The target is a bacterial HTH cro/C1-type domain-containing protein: MSDDVVHNRIAVLRADRRVSRRGLAEALGVHYQTVGYLERGEYAPSLHLALRIARYFDVPVESVFSLEEFPRLT

The starting binder is an antibody Fv: VH: QVQLVQSGAEVKKPGASVKVSCKASGYNVDDSDLHWVRQAPGQGLEWMGRIIFSAGNTKYAPRLQDRVTMTRDTSTSTVYMELSSLRSEDTAVYYCARLIQSGGESKMYWGQGTTVTVSS VL: DVVMTQSPLSLPVTLGQPASISCKSSQSLVDDEGGNILNWFQQRPGQSPRRLIYEASKRSSGVPDRFSGSGSGTDFTLKISRVEAEDVGVYYCMQDLEDPWTFGQGTRLEIK

Structure prediction before any mutation:
């Protein structure tokens, strides 16, 4: 169907919080390459992992992952 | 304790297919990736591809992508690698390997290897 | 594909002496966080490979401190400060910065 793409703001949130891919990977218990795969949209995370990422950044899951494109800043 | 246990040795004829399994234990495998690497007798190592366990997403080495298929069974924590249209050049030991980030360290675990012999 | 070239391919060493293995990549292995994405593996006879070094210089847990890695960009070195009998095997460098992962040809270390 037309809504198969999952958009994410992981890289934006990491930059905003000054967190490396390696730092995020450590917090999630995944390899840093897996964080790279997620950021590039090579796969959609499990619901459990998506919720853990949102909790790590202290934002709603919809602020991290969406079927809609995220609004651009300015 | 993390363990990767592979299926036993296989002998195949040219043109056949082989399916090697790799069962993970001692760890939650959800959003981890598992890689396959092979080694022909007396030769170096060749990456074949990887699968992300929870999503089932795959990426294959370009040389092999028309012949290799990786799948998983989430109920048994098992990954499979199937190589079709076998040739004598596919005779090798096939390894599964996984990477995790833990304790500030990248850790890597290997299966024991599965010997596949393709005899003419 | 990134080509990885090891030298030497055969390395006879006297027990207790140092050993050094070179690995060169066809392109830079530096990622966007400044890490050098280069691994060193040891494969003892009849065994699965074992990672010794990751990110060019970081030693894996359980690996003796006589093993060290150095280098950056395209030139990397594995050193064994004092070779022991258990170090016999084949050593591979490998990059996992880009798919496909690619390995060097291997260096066979033997006690002479």
């Amino acid at each position: 169907m037309s809504d198969d793409v999952v958009h994410n703001r992981i890289a934006v949130l990491r930059a905003d919080r000054r967190v490396s891919r390696r730092g995020l990977a450590e917090a999630l218990g995944v390899h840093y390459q897996t964080v790279g795969y997620l950021e590039r949209g090579e796969y959609a995370p499990s619901l459990h992992l998506a919720l853990r990422i949102a909790r790590y950044f202290d934002v709603p899951v919809e602020s991290v992952f969406s079927l809609e494109e995220f609004p651009r800043l300015t | 304790q993390v363990q990767l246990v592979q299926s036993g040795a296989e002998v195949k004829k040219p043109g056949a297919s082989v399916k090697v399994s790799c069962k993970a234990s001692g760890y939650n495998v959800d959003d981890s990736d598992l890689h396959w690497v092979r080694q022909a007798p007396g030769q170096g190592l060749e990456w074949m591809g990887r699968i992300i366990f929870s999503a089932g997403n795959t990426k294959y080495a370009p040389r092999l992508q028309d012949r290799v298929t990786m799948t998983r069974d989430t109920s048994t924590s098992t990954v499979y690698m199937e190589l079709s249209s076998l040739r004598s050049e596919d005779t090798a030991v096939y390894y599964c390997a996984r990477l995790i980030q833990s304790g500030g360290e990248s850790k890597m675990y290997w299966g024991q290897g599965t010997t596949v012999t393709v005899s003419s | 594909d990134v080509v990885m070239t090891q030298s030497p391919l055969s390395l006879p060493v006297t027990l207790g002496q140092p050993a050094s293995i070179s690995c060169k990549s066809s392109q830079s292995l530096v990622d966007d966080e400044g890490g050098n994405i280069l691994n060193w593996f040891q494969q003892r006879p009849g065994q699965s490979p074992r990672r010794l070094i990751y990110e060019a210089s970081k030693r894996s847990s359980g690996v003796p401190d006589r093993f060290s890695g150095s280098g950056s960009g395209t030139d990397f070195t594995l050193k064994i400060s004092r070779v022991e009998a258990e170090d016999v095997g084949v050593y591979y460098c490998m990059q996992d910065l880009e798919d496909p992962w690619t390995f060097g040809q291997g260096t066979r270390l033997e006690i002479k």

Binder residues carry HC for the heavy chain or LC for the light chain, and are numbered sequentially along each chain. Residues without a prefix belong to the target. All structures and outcomes here are computed predictions, and none is an experimental measurement.

The site has three parts. A basic patch of Arg14, Arg21 and Arg22 faces the acidic LC Asp31, LC Asp32, LC Glu33 and LC Glu55. In the middle, Glu26 and His31 meet CDR-H3, while Tyr32 and Gln33 meet the light chain. Beyond lie Tyr37, on a helix, and a loop running from Glu42 to Ser46, which faces CDR-H1 and CDR-H2. Each step edits the baseline, meaning the best design so far.

Glutamate in place of LC Asp32, compared with the starting baseline, is predicted to preserve affinity for the target. Either acid forms a salt bridge with Arg21, so the extra methylene seems to offer no useful reach. The aspartate stays.

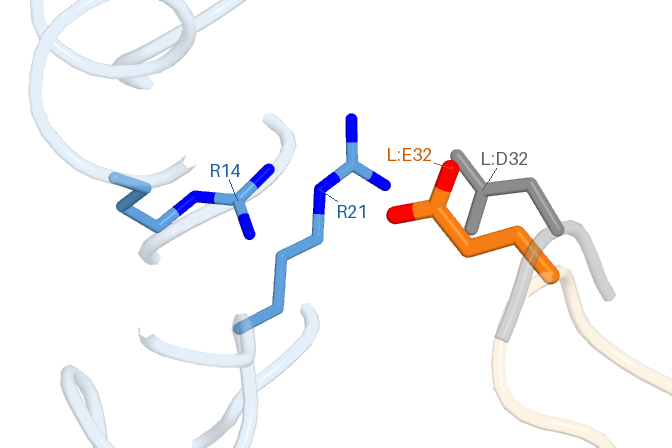
Glutamate in place of LC Asp32 near Arg14 and Arg21, with the old side chain gray, the new one orange and target residues blue. In every panel, a dashed line is a polar contact in that particular model; the discussion ignores those that don't recur across predictions.

When aspartate in place of HC Ser106 and arginine in place of LC Ile37 are introduced into the baseline, predicted binding holds steady. The aspartate keeps the serine's hydrogen bond to His31 and also rests against it. The arginine still lies against Tyr32 and adds a hydrogen bond to it, but brings a positive charge close to Arg22. Gain and repulsion may cancel, and neither edit is kept.

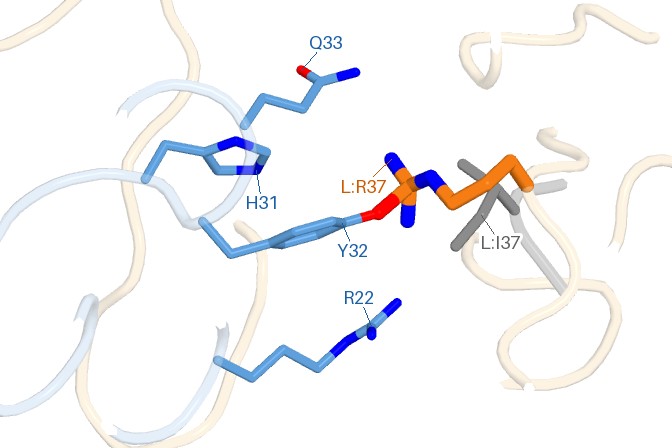
Arginine in place of LC Ile37, with Arg22, His31, Tyr32 and Gln33.

Leucine in place of HC Ile52, with isoleucine in place of HC Ser102, makes modelled binding no different. Leucine covers Tyr43 as its isomer does, and HC Ile102 gives up a faint contact with Glu26. Elsewhere, HC Asp31 gains a salt bridge with the target's Arg52 and HC Asp33 gains hydrogen bonds to Thr34 and Tyr43, while HC Asn57 loses its bond to the Glu42 backbone. New contacts need not add up to a benefit, and the baseline stands.

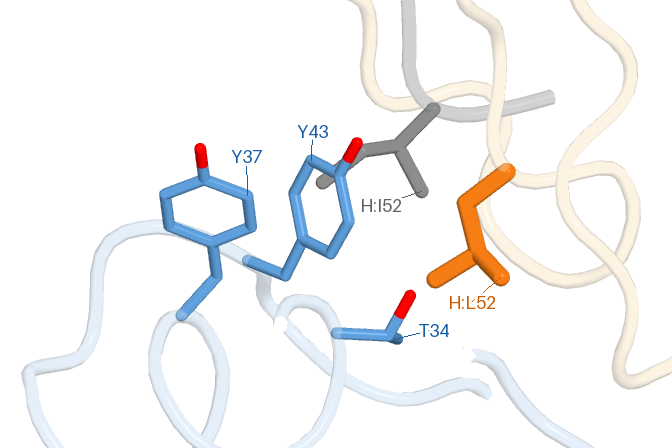
Leucine in place of HC Ile52, with Thr34, Tyr37 and Tyr43.

Arginine in place of HC Ser102 and alanine in place of LC Gly35 are together predicted to preserve the baseline's affinity. Before and after, the HC position only grazes Glu26 and the LC position only grazes Arg22. The new arginine forms no salt bridge despite the acid nearby, and both edits are dropped.

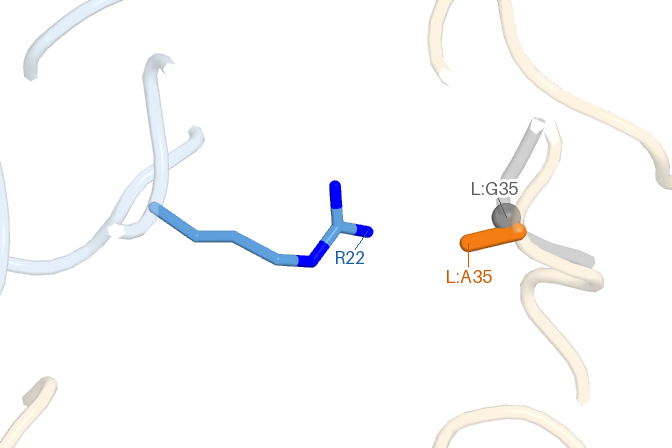
Alanine in place of LC Gly35, beside Arg22.

When serine in place of LC Ile37 enters the baseline, computed binding stays about level. A hydrogen bond to Tyr32 replaces nonpolar packing against it. HC Asp33 picks up Thr34 and HC Gln101 bonds to Glu26 and meets Val30, but HC Ser106 loses its bond to His31. The trade appears even, so the isoleucine remains.

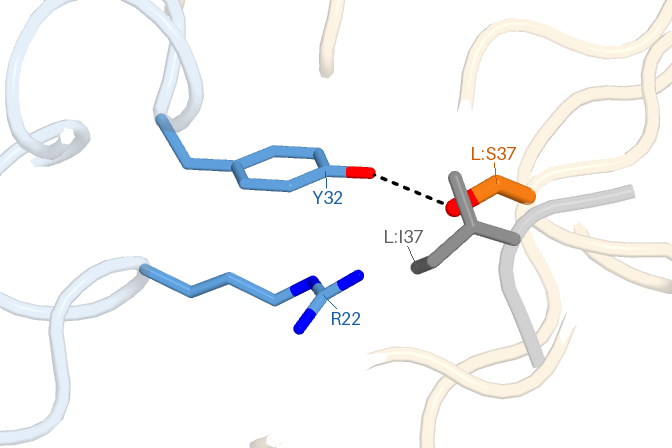
Serine in place of LC Ile37, with Arg22 and Tyr32.

Asparagine in place of HC Met108, with leucine in place of LC Ile37, makes no real difference to predicted binding. Neither side chain at HC 108 holds a contact with the target, and leucine sits against Tyr32 much as isoleucine does. Other contacts shuffle: HC Arg50, for example, exchanges its salt bridge with Glu42 for a hydrogen bond to Tyr37. Neither edit goes forward.

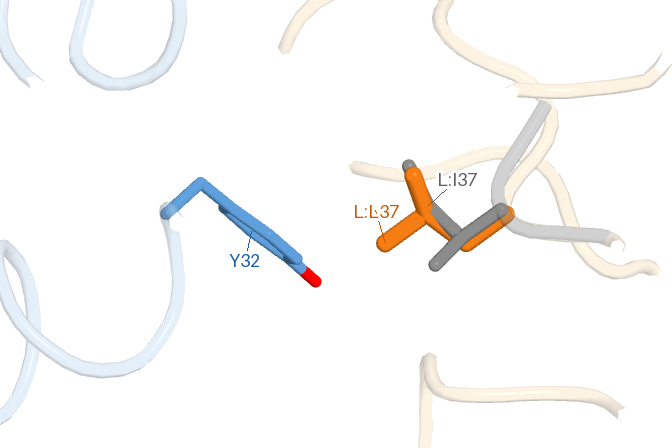
Leucine in place of LC Ile37 beside Tyr32, with the old binder laid onto the new pose.

Threonine in place of HC Ser54, compared with the baseline, is expected to preserve affinity. Both small alcohols merely brush Ser46, and the added methyl group finds nothing new to touch. The serine stays.

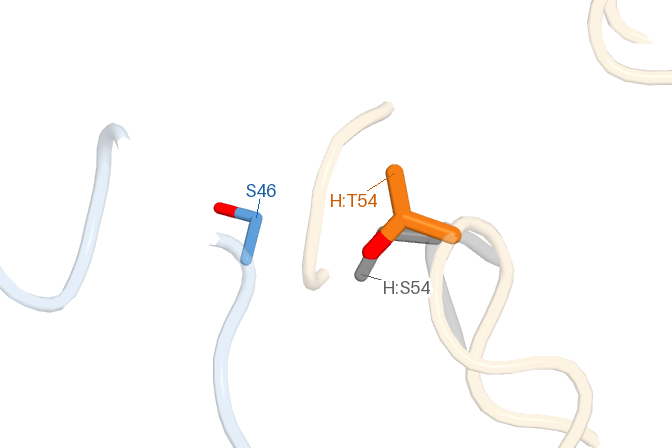
Threonine in place of HC Ser54, beside Ser46.

When aspartate in place of HC Ala55 and tyrosine in place of HC Ile100 are introduced, predicted binding improves. Where the alanine only leans on Tyr43, the aspartate also reaches Ala44 and hydrogen-bonds to its backbone. Loops often leave backbone NH groups exposed, and a carboxylate suits them well. Around it, HC Ser54 now bonds to the Ala44 backbone, HC Asp31 bonds to Tyr43, and HC Lys59 forms a salt bridge with Glu42. The tyrosine skims Gly29, Val30 and His31, where the isoleucine skims only His31. The contacts point toward the aspartate, but this step cannot separate the edits. Both pass into the new baseline.

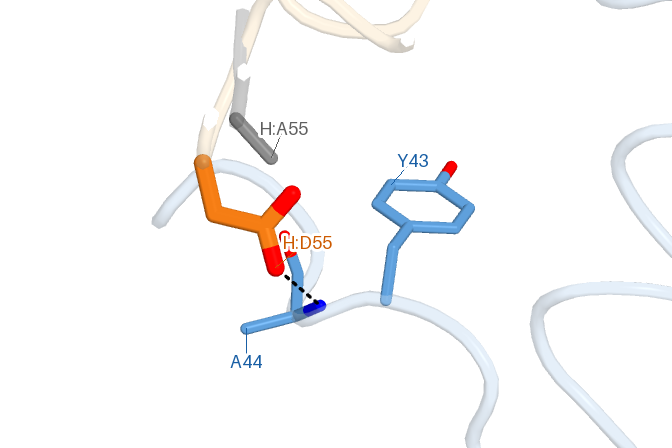
Aspartate in place of HC Ala55, with Tyr43 and Ala44.

Valine in place of HC Ile52, with asparagine in place of LC Asp31, makes modelled binding weaker. In this baseline the isoleucine spans Tyr37 and Tyr43, whereas the shorter valine reaches only Tyr43. The neutral asparagine loses the salt bridge with Arg22 and is left grazing Tyr32. LC Glu33 also loses its bridge to Arg22, the positive LC Lys58 ends up near that arginine, and HC Asp31 loses its bond to Tyr43. Poorer packing, poorer charge pairing or both could be responsible, and the edits are discarded.

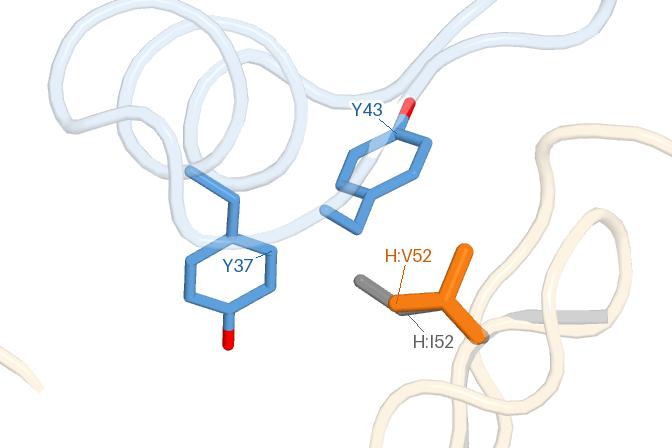
Valine in place of HC Ile52, with Tyr37 and Tyr43.

Arginine in place of HC Asn57 and aspartate in place of HC Gly104 are predicted to leave affinity about where the baseline has it. The arginine does the asparagine's job, bonding to the Glu42 backbone and lying against Tyr43. The aspartate forfeits the glycine's backbone hydrogen bond to Glu26, and HC Lys59 loses its bridge to Glu42. The contacts do not explain why these losses cost so little. The baseline is unchanged.

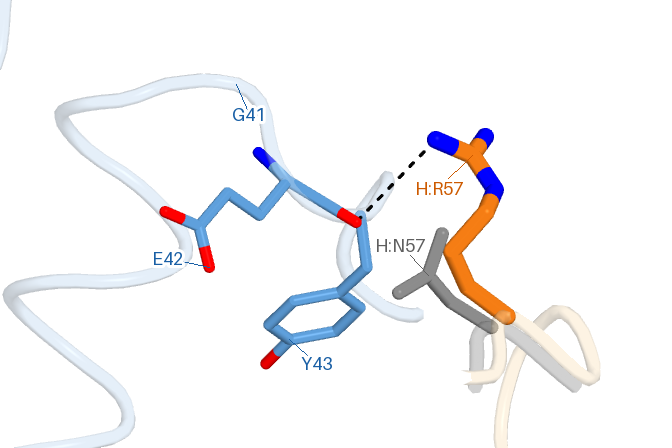
Arginine in place of HC Asn57, with Gly41, Glu42 and Tyr43.

When isoleucine in place of HC Leu34 is introduced, computed binding holds steady. Although the position is in CDR-H1, neither side chain makes lasting contact with the target, and the leucine is retained.

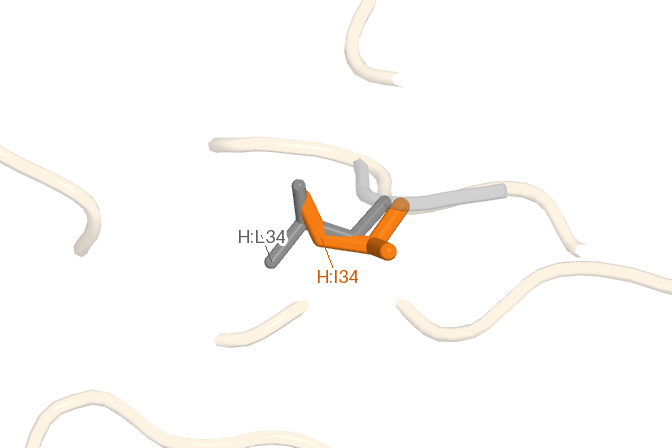
Isoleucine in place of HC Leu34, with no target residue close enough to draw.

Isoleucine in place of HC Asp30, with glycine in place of HC Ser106, makes predicted binding weaker. The aspartate sits against Ser46, which the isoleucine hardly reaches, and glycine has no hydroxyl to offer His31. Hydrogen bonds to the target loop also disappear, from HC Asp31 to Tyr43 and the Ser46 backbone, and from HC Asn57 to the Glu42 backbone. LC Asp96 takes up His31 and LC Glu55 settles against Arg22, apparently without making up the difference. Neither edit is kept.

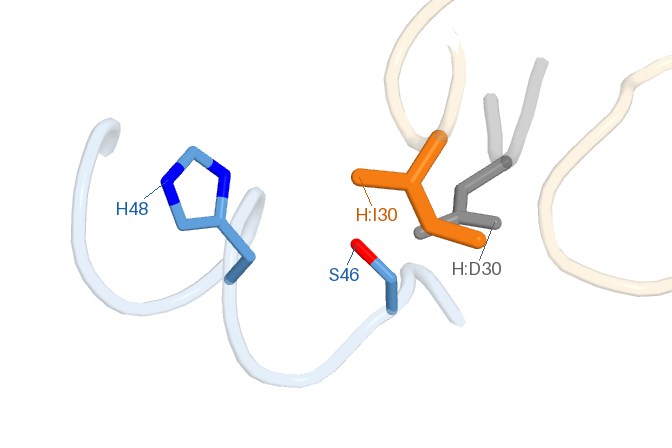
Isoleucine in place of HC Asp30, with Ser46 and His48.

Tyrosine in place of HC Arg50 and glycine in place of HC Ser106, compared with the baseline, are predicted to reduce affinity sharply. The baseline arginine lies against Tyr37 and pairs with Glu42, while the serine bonds to His31. The variant cannot be placed reliably on the target, so its contacts are unknown. The same glycine appears in the previous step with a smaller loss, which casts suspicion on the rigid, uncharged tyrosine without isolating it. The baseline stands.

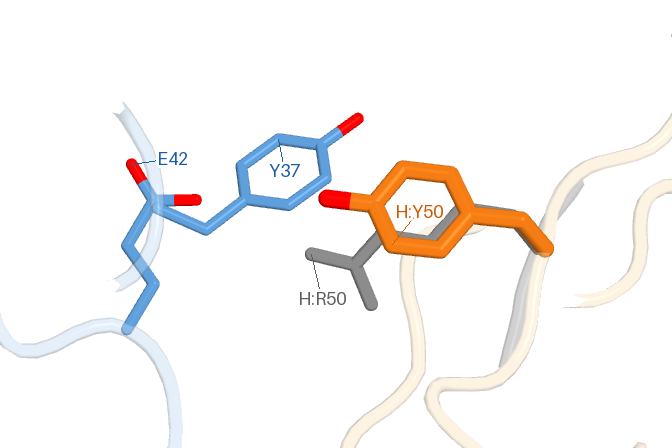
Tyrosine in place of HC Arg50 near Tyr37 and Glu42, with the variant laid onto the earlier design's pose.

When leucine in place of LC Glu33 and valine in place of LC Ile37 are introduced, modelled binding declines. The glutamate bridges to Arg14 and Arg22, bonds to the Arg21 backbone and nestles against Ser20 and Arg21. Leucine touches Ser20 and Arg22 but supplies none of the polar interactions. Valine keeps the contact with Tyr32, though HC Ser106 loses its bond to His31. Since LC 37 tolerates varied side chains in earlier steps, the missing acid is the likelier cause. Both edits are dropped.

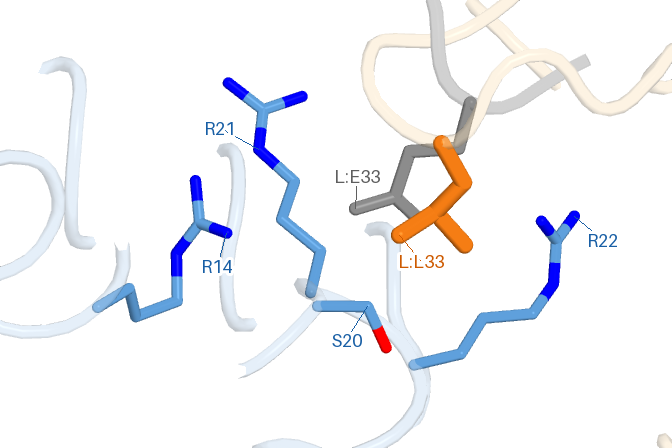
Leucine in place of LC Glu33, with Arg14, Ser20, Arg21 and Arg22.

Phenylalanine in place of HC His35, with threonine in place of LC Glu33, makes predicted binding far weaker. No trustworthy pose emerges, so only the old contacts can guide us. Threonine lacks the charge and length with which the glutamate engages the basic patch. The histidine only grazes Tyr37, but this position usually lies near the junction of the variable domains, where a larger ring might disturb packing. Either edit could contribute, and neither is adopted.

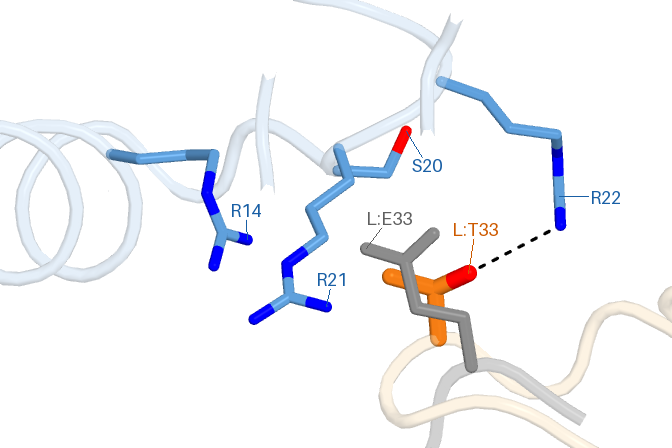
Threonine in place of LC Glu33, with Arg14, Ser20, Arg21 and Arg22.

Alanine in place of HC Asp33 and glutamate in place of LC Ile37, compared with the baseline, are predicted to enhance affinity. The glutamate keeps the packing against Tyr32, adds a hydrogen bond to it and forms a salt bridge with Arg22. Recall that arginine here makes the same kinds of contact with Tyr32 while carrying the opposite charge. The alanine gives up a hydrogen bond to Thr34 and lightly touches Tyr37. Meanwhile LC Glu33 gains a bond to the Arg22 backbone, and LC Asp96 gains one to Gln33. Better charge matching is a plausible reason, though removing an acid from beside Tyr37 may also help. Both edits join the baseline.

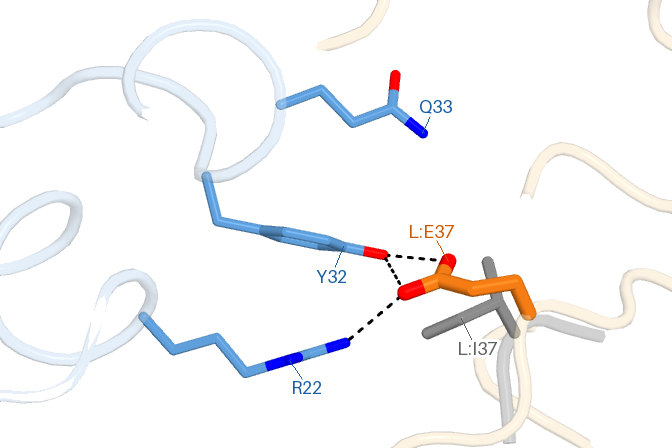
Glutamate in place of LC Ile37, with Arg22, Tyr32 and Gln33.

When glutamate in place of LC Asp99 is introduced into this baseline, predicted binding improves. The aspartate has no stable hold on the target, whereas the longer glutamate lies against Tyr37 and hydrogen-bonds to it. HC Ala33 and HC Arg50 also close in on that ring, and the HC Asp31 backbone bonds to Thr34. These gains seem to outweigh the like charge of nearby Glu42. Unlike the same swap at LC 32, the extra methylene here reaches a new partner. This edit stands alone, so it earns the credit, and it is carried forward.

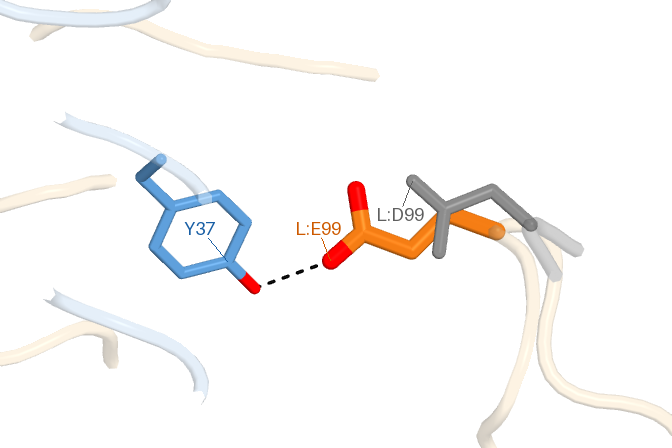
Glutamate in place of LC Asp99, beside Tyr37.

Alanine in place of HC Gly56 makes computed binding no different. Its neighbours in CDR-H2 engage the target loop, but neither residue at this position does so consistently. The glycine stays.

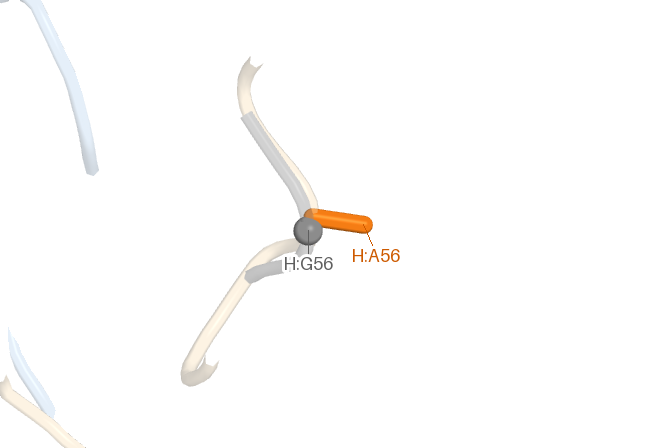
Alanine in place of HC Gly56, with no target residue close enough to draw.

The best design overall therefore carries alanine in place of HC Asp33, aspartate in place of HC Ala55, tyrosine in place of HC Ile100, and glutamate in place of both LC Ile37 and LC Asp99. It is predicted to bind far better than the start, and its interface is modelled with confidence.

Its sequence is: VH: QVQLVQSGAEVKKPGASVKVSCKASGYNVDDSALHWVRQAPGQGLEWMGRIIFSDGNTKYAPRLQDRVTMTRDTSTSTVYMELSSLRSEDTAVYYCARLYQSGGESKMYWGQGTTVTVSS VL: DVVMTQSPLSLPVTLGQPASISCKSSQSLVDDEGGNELNWFQQRPGQSPRRLIYEASKRSSGVPDRFSGSGSGTDFTLKISRVEAEDVGVYYCMQDLEEPWTFGQGTRLEIK

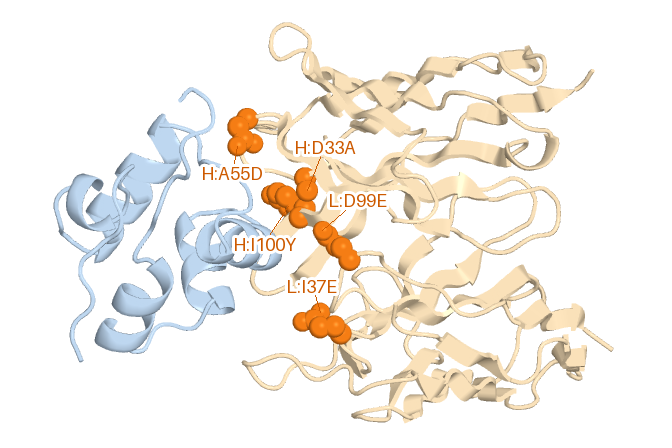
The whole final complex, with the target pale blue, the binder pale orange and the side chains that differ from the start as orange spheres.

Against this target, the predictions favor a cluster of acids facing Arg14, Arg21 and Arg22. LC Glu33 reaches across that patch, supported by LC Asp31, LC Glu55 and either acid at LC 32, while glutamate at LC 37 serves Arg22 and Tyr32 together. Around Tyr37 and Tyr43 they favor side chains long enough to lie against the rings: glutamate at LC 99, isoleucine or perhaps leucine at HC 52, and arginine at HC 50, which also pairs with Glu42. The small HC Ala33 fits alongside. Along the target loop they favor polar groups that bond to its backbone, as HC Asp31, HC Ser54, HC Asp55 and HC Asn57 do. In the middle, the CDR-H3 backbone holds Glu26, HC Ser106 holds His31 and LC Asp96 holds Gln33.

The cautions all come from paired edits, so each is an inference. The predictions disfavor designs that neutralize LC Asp31 or LC Glu33, shorten HC Ile52, put tyrosine at HC 50 or phenylalanine at HC 35, or strip the polar groups from HC Asp30 and HC Ser106. Conservative edits that reach no new partner, as at HC 34, HC 54 and HC 56, are expected to change little.